Interviewer: What is the target, and which part of it does the binder face?

Designer: The target is a DUF739 domain-containing protein from Eubacteriales, possibly one domain of a longer chain. The binder is a nanobody, a single antibody domain that makes contact mainly through three loops, CDR1, CDR2 and CDR3. The site combines helix residues, including Glu22, Ala23, Leu24, Arg30, Lys34, Ser46, Glu47, Phe50, Ala53 and Arg54, with loop residues such as Gly25, Ile26, Ala41, Glu42 and Thr44. So it offers a greasy patch around Leu24 and Phe50, with polar and charged groups around it. No laboratory binding data support what follows: the structures and the rankings are all computed.

Interviewer: Here are the sequences, each numbered sequentially along its chain, not by an antibody scheme.

Target: MNKQLLQSYIVKYDGNQKNLAEALGISLSRLNAKMNCYGGAEFTQSEMAFIKARYGLGDEEFNQIFFANLVS

Starting nanobody: QVQLQESGGGLVQAGGSLRLSCVASGRSISDDIMVWFRQAPGKERKFVAAIARTITLYAESVKGRFTISRDNAKNTVHLQMNSLKPEDTAVYYCHSSPRDTDDEYWGKGTQVTVSS

Backbone model:
Amino acid sequence: MNKQLLQSYIVKYDGNQKNLAEALGISLSRLNAKMNCYGGAEFTQSEMAFIKARYGLGDEEFNQIFFANLVS
Amino acid sequence: QVQLQESGGGLVQAGGSLRLSCVASGRSISDDIMVWFRQAPGKERKFVAAIARTITLYAESVKGRFTISRDNAKNTVHLQMNSLKPEDTAVYYCHSSPRDTDDEYWGKGTQVTVSS
Repeated sequence: MNKQLLQSYIVKYDGNQKNLAEALGISLSRLNAKMNCYGGAEFTQSEMAFIKARYGLGDEEFNQIFFANLVS
Repeated sequence: QVQLQESGGGLVQAGGSLRLSCVASGRSISDDIMVWFRQAPGKERKFVAAIARTITLYAESVKGRFTISRDNAKNTVHLQMNSLKPEDTAVYYCHSSPRDTDDEYWGKGTQVTVSS
């Protein structure tokens, strides 16, 4: 996952991580853990789909954020 | 053991309506992110609609025609599908993301077929 790219969309559309966490219905600390991969935390398919829809991401942008490690 | 069960699919003519239900057992889904995905034969699984708390989001192709809702008393999520088109033909899957874990739960899917 490309944390820096996701953070840029968060700032643009939600202003901060807290607002995205509220939209997802998870705690800010849990969102932060997923963004930093703490303890193996990962975004689920529903969370990724929600973010894609919320920020209006195209397939290319979505893959650059969430699947950059799988595209080399 | 957590289970999601979709129902309400079937064969319908274009312009018709269907209402899908996804009933959860084994845990409450009231705080989950609930998403409907769909998958047409030979295609990738695609997002249809999501509900998180009171926030709803829709794929552009279904906006204005589909409505997602949650009935927490019945532990159920619905997808009201109006003005159906042949391109809506797919297997529809319910997916649950718990608030407090990274677990994911999938339903078995329900077939929706829209004839022209």

Interviewer: That nanobody is the first baseline. The first design carries Ile33Phe, in CDR1. How does it fare?

Designer: It ranks lower, so the starting sequence remains the baseline. Neither version gives a pose the model trusts, so there are no contacts to compare and the structures can't explain the drop. All that changes for certain is that a branched aliphatic side chain becomes a larger aromatic one.

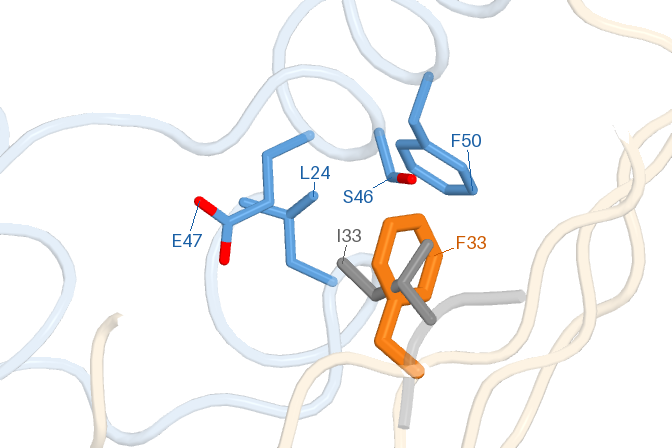
Close-up of Ile33Phe, with the old side chain in gray, the new one in orange and the target's Leu24, Ser46, Glu47 and Phe50 in blue. These views use one predicted model apiece and draw its polar contacts as dashes; the text goes by what most predictions agree on, which may be fewer bonds.

Interviewer: The next design pairs Ile33Met in CDR1 with Leu57His in CDR2. What happens?

Designer: It ranks far higher and becomes the baseline. A confident pose now appears, with binder Met33 against the target's Leu24, Ser46, Glu47 and Phe50. His57 lies against Phe50, Ala53 and Arg54 and hydrogen-bonds to Arg54. Met is flexible and hydrophobic, which plausibly suits the greasy part of the site, while His brings polarity beside Arg54. The two arrive together, so neither can claim the gain.

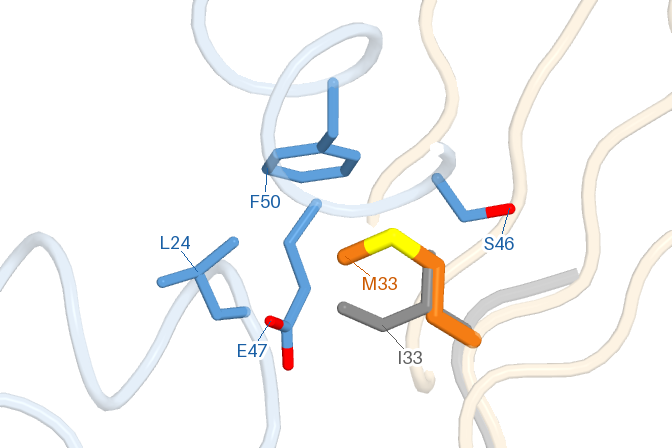
Close-up of Ile33Met beside the target's Leu24, Ser46, Glu47 and Phe50.

Interviewer: Now His57Asp in CDR2 comes with His95Tyr in CDR3. Does that help?

Designer: No, it ranks far lower, and the baseline is kept. In the baseline, His57 has the contacts just described and His95 both touches and hydrogen-bonds to the target's Ser46. With the pair in place, the confident pose is gone. An acid at 57 might have been expected to suit Arg54, so charge alone doesn't account for the result, and the design can't say which substitution does the harm.

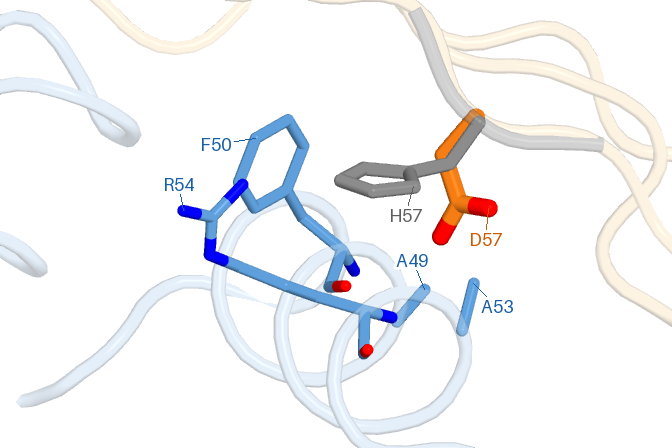
Close-up of His57Asp, laid onto the earlier design's pose, with the target's Ala49, Phe50, Ala53 and Arg54.

Interviewer: Ala52Thr in CDR2 and Asp102Ser in CDR3 are next. Where does this design land?

Designer: It ranks higher and is the new baseline. Ala52 touches Leu24 and Phe50; Thr52 keeps both, adds contact with Ala23 and hydrogen-bonds to that residue's backbone. At 102, Asp forms salt bridges with the target's Arg30 and Lys34. Ser gives those up but still hydrogen-bonds to Arg30 and to the backbone of Glu42. A likely reason for the net gain is the extra hydroxyl and methyl at 52, though the pair is not separated here.

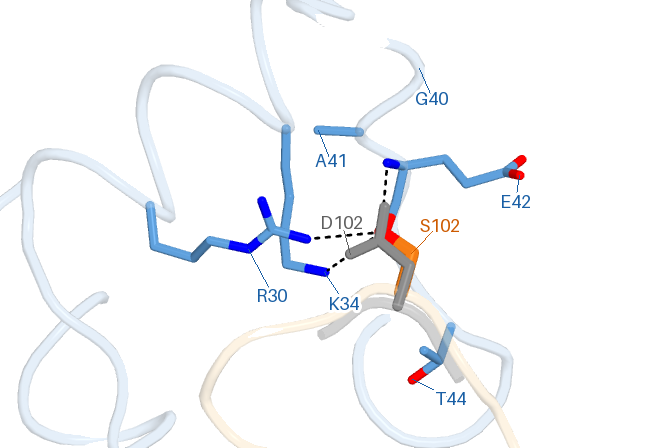
Close-up of Asp102Ser with the target's Arg30, Lys34, Gly40, Ala41, Glu42 and Thr44.

Interviewer: His95Ser is made alone, in CDR3. What does it do?

Designer: This design ranks higher, and Ser95 joins the baseline. The hydrogen bond to the target's Ser46 survives the change, although the packing against it goes. Nearby, Glu104 gains hydrogen bonds to Thr44 and to the backbone of Ser46, and the backbone of Thr101 gains one to Lys34. In CDR2, His57 loses its contact with Phe50. The smaller side chain may leave its CDR3 neighbors room to settle closer to the target.

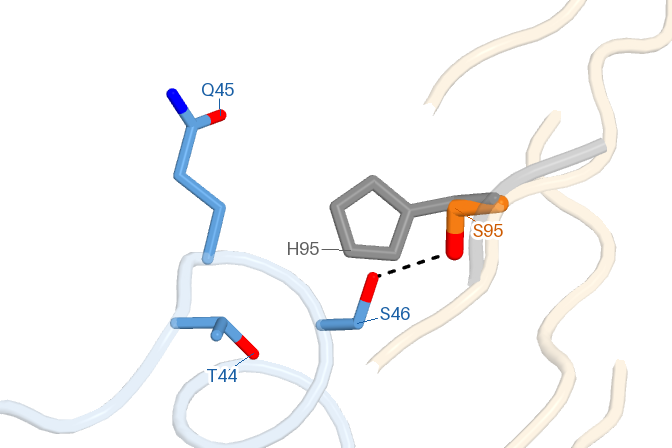
Close-up of His95Ser with the target's Thr44, Gln45 and Ser46.

Interviewer: Arg99Asp reverses a charge in CDR3. Does the ranking react?

Designer: Hardly: the design ranks level with the baseline, which stays unchanged. Arg99 lies against the target's Ile26, whereas Asp99 makes only marginal contact with Gly25, Ile26 and Arg30. The likely inference is that this position carries little of the predicted binding.

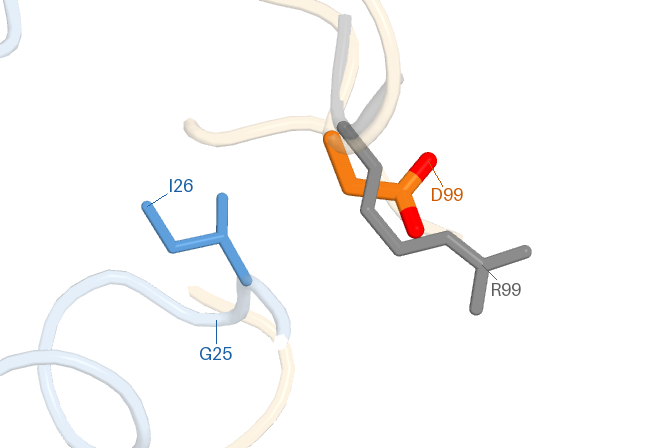
Close-up of Arg99Asp with the target's Gly25 and Ile26.

Interviewer: And Glu104Ser, also in CDR3?

Designer: It ranks far lower, so Glu104 stays. In the baseline, that side chain hydrogen-bonds to the target's Thr44 and Ser46 and to the backbone of Gln45 and Ser46, and it packs on Thr44 and Gln45. Ser104 retains only contact with Thr44. Ser is polar too, but it is shorter and uncharged, and probably can't replace that network.

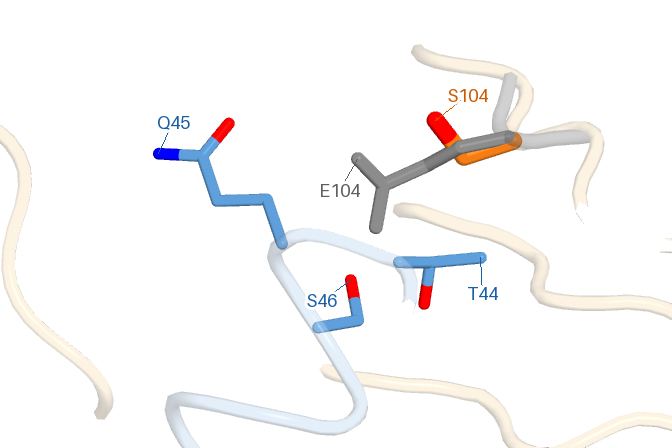
Close-up of Glu104Ser with the target's Thr44, Gln45 and Ser46.

Interviewer: Thr52Ser removes just a methyl group in CDR2. Is that noticeable?

Designer: Yes, the design ranks lower and the baseline holds. Ser52 still hydrogen-bonds to the backbone of the target's Ala23 and still touches Leu24 and Phe50, but its packing on Ala23 is lost. His57 regains contact with Phe50 and a hydrogen bond to Arg54, while Ala50 loses Phe50 and Thr54 loses its packing on Glu22. The missing methyl is the simplest explanation.

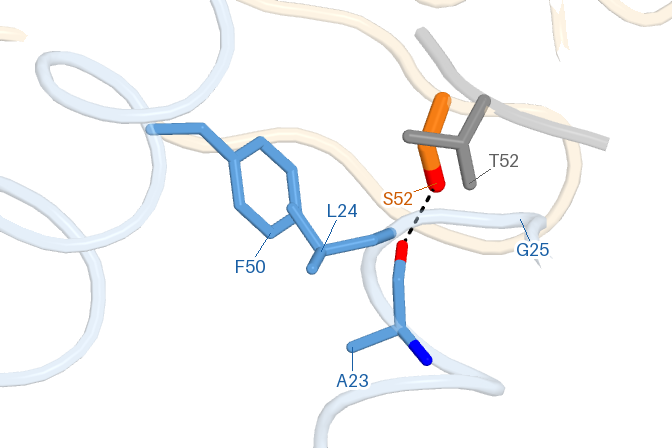
Close-up of Thr52Ser with the target's Ala23, Leu24, Gly25 and Phe50.

Interviewer: The next design has Arg99His and Glu104Leu, both in CDR3. How does it compare?

Designer: It ranks far lower, leaving the baseline as it was. The model places the nanobody differently on the target: the backbone of His99 hydrogen-bonds to Lys3, and Leu104 has only slight contact with Gly15. Leu can't form the hydrogen bonds that Glu104 makes through its side chain, which may be why the original placement is lost. The pairing leaves some doubt, even though position 99 tolerates Asp.

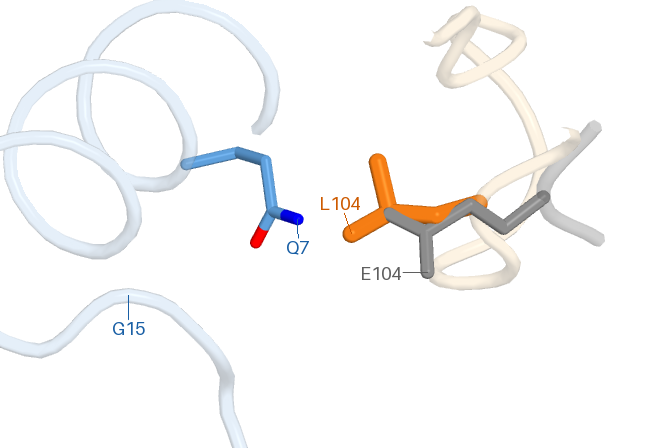
Close-up of Glu104Leu, with the old binder laid onto the new pose, and the target's Gln7 and Gly15.

Interviewer: Thr52Phe in CDR2 is combined with Ser102Glu in CDR3. What is the prediction?

Designer: Far lower in rank, with no confident pose, so the baseline stands. What disappears is Thr52's contact with Ala23, Leu24 and Phe50, its hydrogen bond to the Ala23 backbone, and Ser102's hydrogen bonds to Arg30 and the Glu42 backbone. Phe is much bulkier than Thr and has no hydroxyl, which may be the trouble at 52. Glu at 102 could in principle attract Arg30 and Lys34, but it would also sit near the target's Glu42. The blame can't be divided.

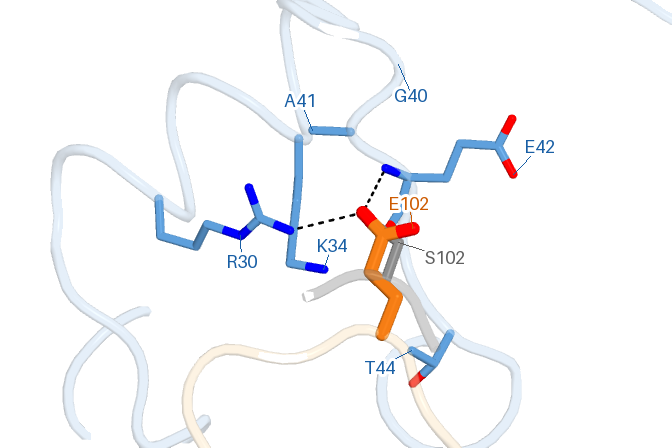
Close-up of Ser102Glu with the target's Arg30, Lys34, Gly40, Ala41, Glu42 and Thr44.

Interviewer: Ser95Phe puts an aromatic ring into CDR3. Does the site accept it?

Designer: Not in the prediction: the design ranks far lower, and Ser95 is retained. The baseline's hydrogen bond from Ser95 to the target's Ser46 goes, along with any confident pose. Phe is large and its side chain can't hydrogen-bond, so both bulk and lost polarity are plausible reasons.

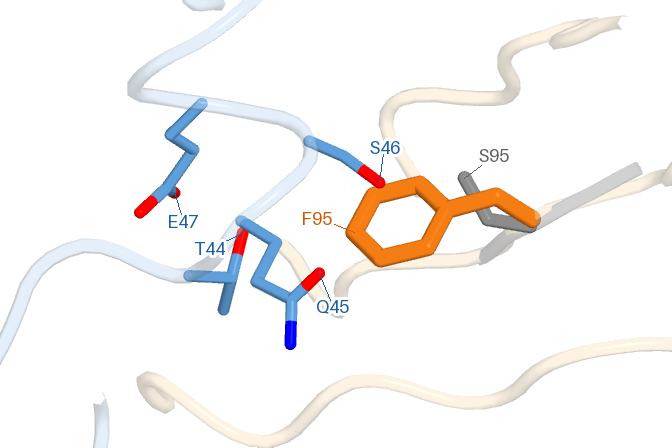
Close-up of Ser95Phe, laid onto the earlier design's pose, with the target's Thr44, Gln45, Ser46 and Glu47.

Interviewer: Ser97Asn swaps one polar CDR3 residue for another. What follows?

Designer: A much lower rank, and no change of baseline. Asn97 keeps the hydrogen bond to the target's Thr44 and adds one to Ser46, but loses its packing on Thr44. Around it, Glu104 loses its hydrogen bond to Thr44, and the Thr101 backbone loses the one to Lys34. The larger side chain may disturb its neighbors, though these modest shifts don't fully explain so large a drop.

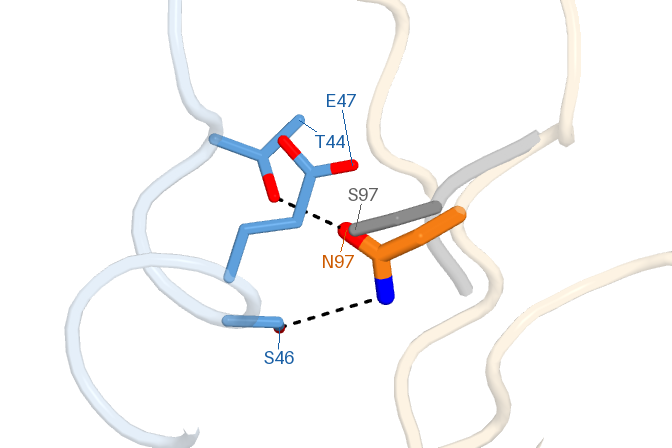
Close-up of Ser97Asn with the target's Thr44, Ser46 and Glu47.

Interviewer: Then come Arg53Gly in CDR2 and Asp100Asn in CDR3, together. What is the result?

Designer: The design ranks far lower and the baseline survives. Arg53 packs on the target's Gly25, and Asp100 lies at the edge of contact with Arg30; the variant has no confident pose. Gly takes away a whole side chain, and Asn removes a negative charge near Arg30. Either might matter, and nothing here separates them.

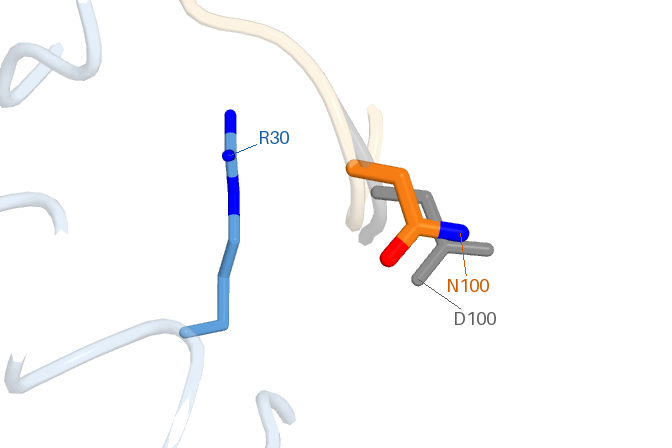
Close-up of Asp100Asn with the target's Arg30.

Interviewer: Met33Ile and Ser95His return both positions to their starting residues. Where does that leave the design?

Designer: Far below the baseline, which keeps Met33 and Ser95. Ile33 still touches Leu24, Ser46 and Glu47 but not Phe50. His95 keeps the hydrogen bond to Ser46 and adds packing on Gln45 and Ser46, so more local contact doesn't mean a better rank. Ala50 also loses Phe50, and Thr52 loses its packing on Ala23. Weaker contact with the greasy patch is a reasonable inference, but the two effects remain mixed.

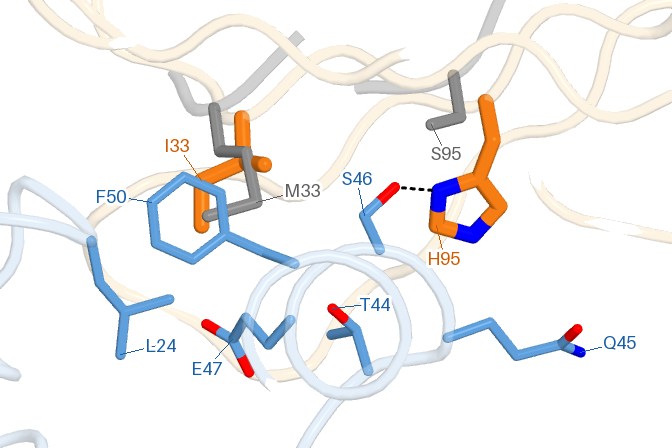
Close-up of Met33Ile and Ser95His with the target's Leu24, Thr44, Gln45, Ser46, Glu47 and Phe50.

Interviewer: Ala50Gly in CDR2 is tried with Ser97Glu in CDR3. How does the pair do?

Designer: It ranks far lower, and the baseline is untouched. Gly50 has only faint contact with the target's Phe50, where Ala50 packs properly. Glu97 keeps the hydrogen bond and packing at Thr44 but comes close to the target's Glu47. Two like charges repel, which probably counts against it; the loss of the Ala50 methyl may contribute as well.

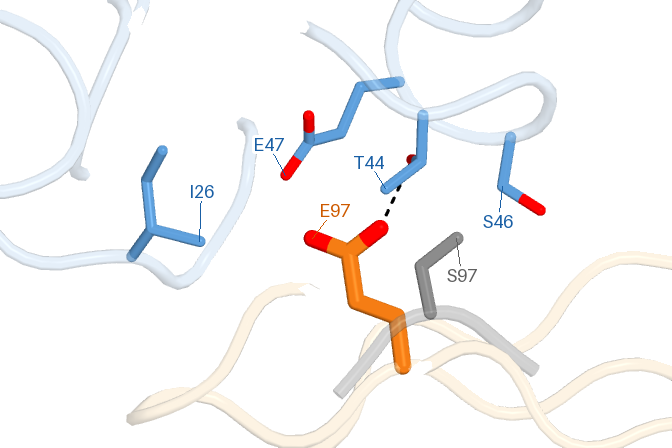
Close-up of Ser97Glu with the target's Ile26, Thr44, Ser46 and Glu47.

Interviewer: Ala50Pro and Glu104Asp are the next pair, in CDR2 and CDR3. Is this one tolerated?

Designer: No, it ranks far lower and is not carried forward. Asp104 keeps the hydrogen bonds of Glu104 but loses its packing on Gln45, consistent with its shorter side chain. Pro50 touches Phe50 and gains Ala53, yet Thr52 loses both its hydrogen bond and its packing at Ala23. Proline's rigidity might be disturbing CDR2, but either substitution could be responsible.

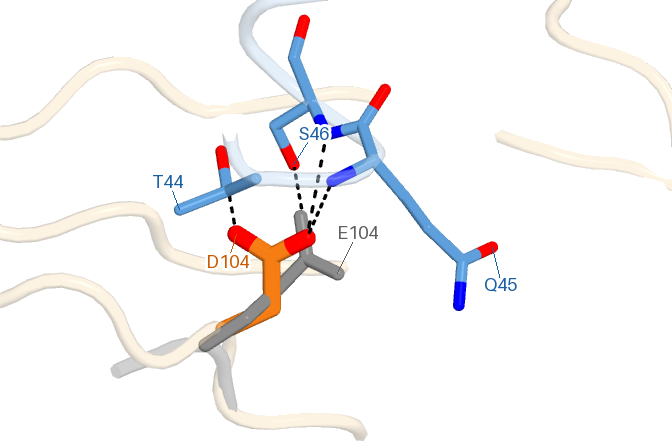
Close-up of Glu104Asp with the target's Thr44, Gln45 and Ser46.

Interviewer: Glu104Phe tests an aromatic at that CDR3 position, alone. What does the model say?

Designer: It ranks this design far lower, so Glu104 remains in the baseline. The nanobody again takes a different placement, with Phe104 against the target's Gln7 and Val11 instead of Thr44, Gln45 and Ser46. Phe has neither the charge nor the hydrogen-bonding side chain of Glu, a likely reason the original arrangement isn't kept.

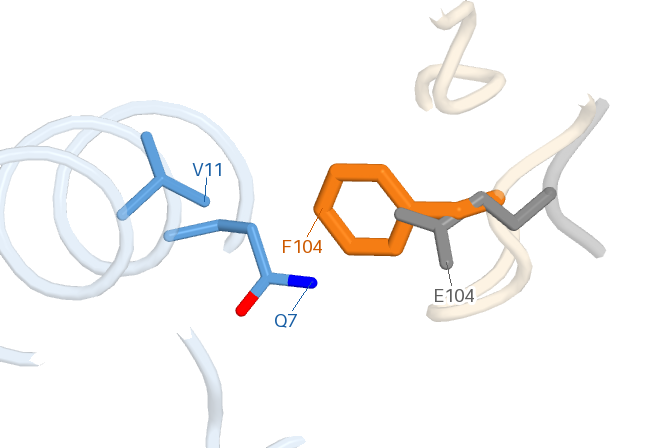
Close-up of Glu104Phe, with the old binder laid onto the new pose, and the target's Gln7 and Val11.

Interviewer: What about Arg99Tyr with Ser102Thr, both in CDR3?

Designer: That design ranks far lower, and the baseline doesn't move. Tyr99 still packs on the target's Ile26, as Arg99 does. Thr102 loses the hydrogen bonds to Arg30 and the Glu42 backbone and packs on Ala41 instead, and the Thr101 backbone loses its bond to Lys34. Thr also has a hydroxyl, so its extra methyl may be what fits poorly, but Tyr99 can't be ruled out.

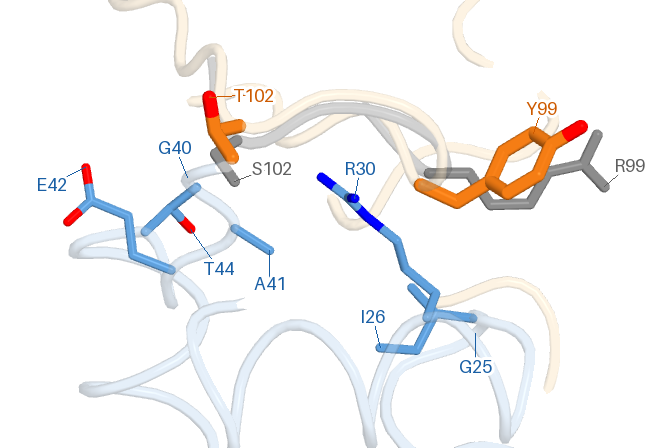
Close-up of Arg99Tyr and Ser102Thr with the target's Gly25, Ile26, Arg30, Gly40, Ala41, Glu42 and Thr44.

Interviewer: And Met33Arg in CDR1 with His57Ala in CDR2?

Designer: It ranks far lower, without a confident pose, and the baseline stays. Met33's contacts with Leu24, Ser46, Glu47 and Phe50 vanish, as do His57's packing on Ala53 and Arg54 and its hydrogen bond to the Ala53 backbone. A charged Arg is probably a poor match for Leu24 and Phe50, even with Glu47 nearby, while Ala can't replace the polar reach of His. Their shares can't be told apart.

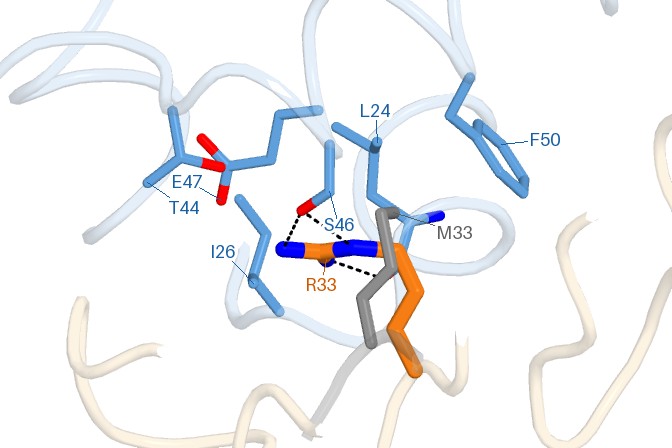
Close-up of Met33Arg with the target's Leu24, Ile26, Thr44, Ser46, Glu47 and Phe50.

Interviewer: Which design stands as the overall best?

Designer: The one that took in His95Ser, on top of Ile33Met, Leu57His, Ala52Thr and Asp102Ser. It ranks far higher than the starting nanobody, and its predicted interface is confident.

Final nanobody: QVQLQESGGGLVQAGGSLRLSCVASGRSISDDMMVWFRQAPGKERKFVAAITRTITHYAESVKGRFTISRDNAKNTVHLQMNSLKPEDTAVYYCSSSPRDTSDEYWGKGTQVTVSS

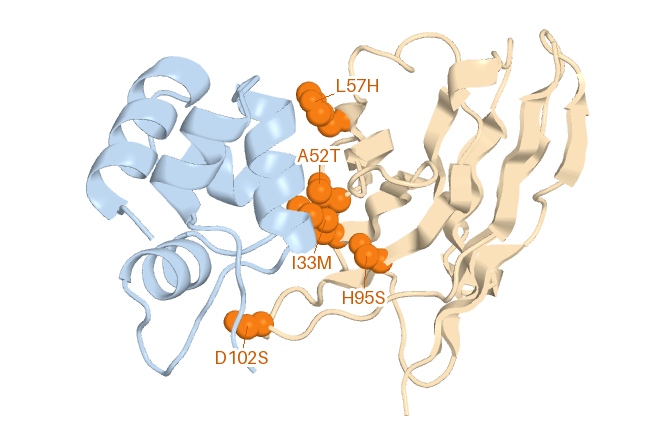
The whole final complex, with the target in pale blue, the binder in pale orange and the side chains that differ from the start as orange spheres.

Interviewer: So what does this target want from a binder?

Designer: The predictions favor a hydrophobic center with a precise polar rim. At 33, a flexible hydrophobic side chain such as Met suits Leu24 and Phe50; Ile and Arg do worse there, though each was tested with a partner. At 52, Thr is favored: Ser alone costs rank, so the methyl seems to matter as well as the hydroxyl. Ala at 50 and His at 57 also belong to the favored set, but their replacements were always paired, so that evidence is softer.

In CDR3, position 104 wants Glu, facing Thr44, Gln45 and Ser46. Ser and Phe each fail there alone, and even Asp offers no gain in its pair. Position 95 wants something small and polar: Ser outranks His, and Phe is far worse. Ser is also favored at 97, where Asn alone ranks far lower and Glu brings a like charge close to Glu47. Ser at 102 fits the polar edge near Arg30 and Glu42, with less certainty because its changes came in pairs. Position 99 looks more forgiving, since Asp ranks level with Arg.

What to avoid, on these predictions, is bulk at 95, loss of the acid at 104, and added negative charge near Glu47. A new hydrogen bond is no guarantee either: Asn97 gains one and still ranks far lower.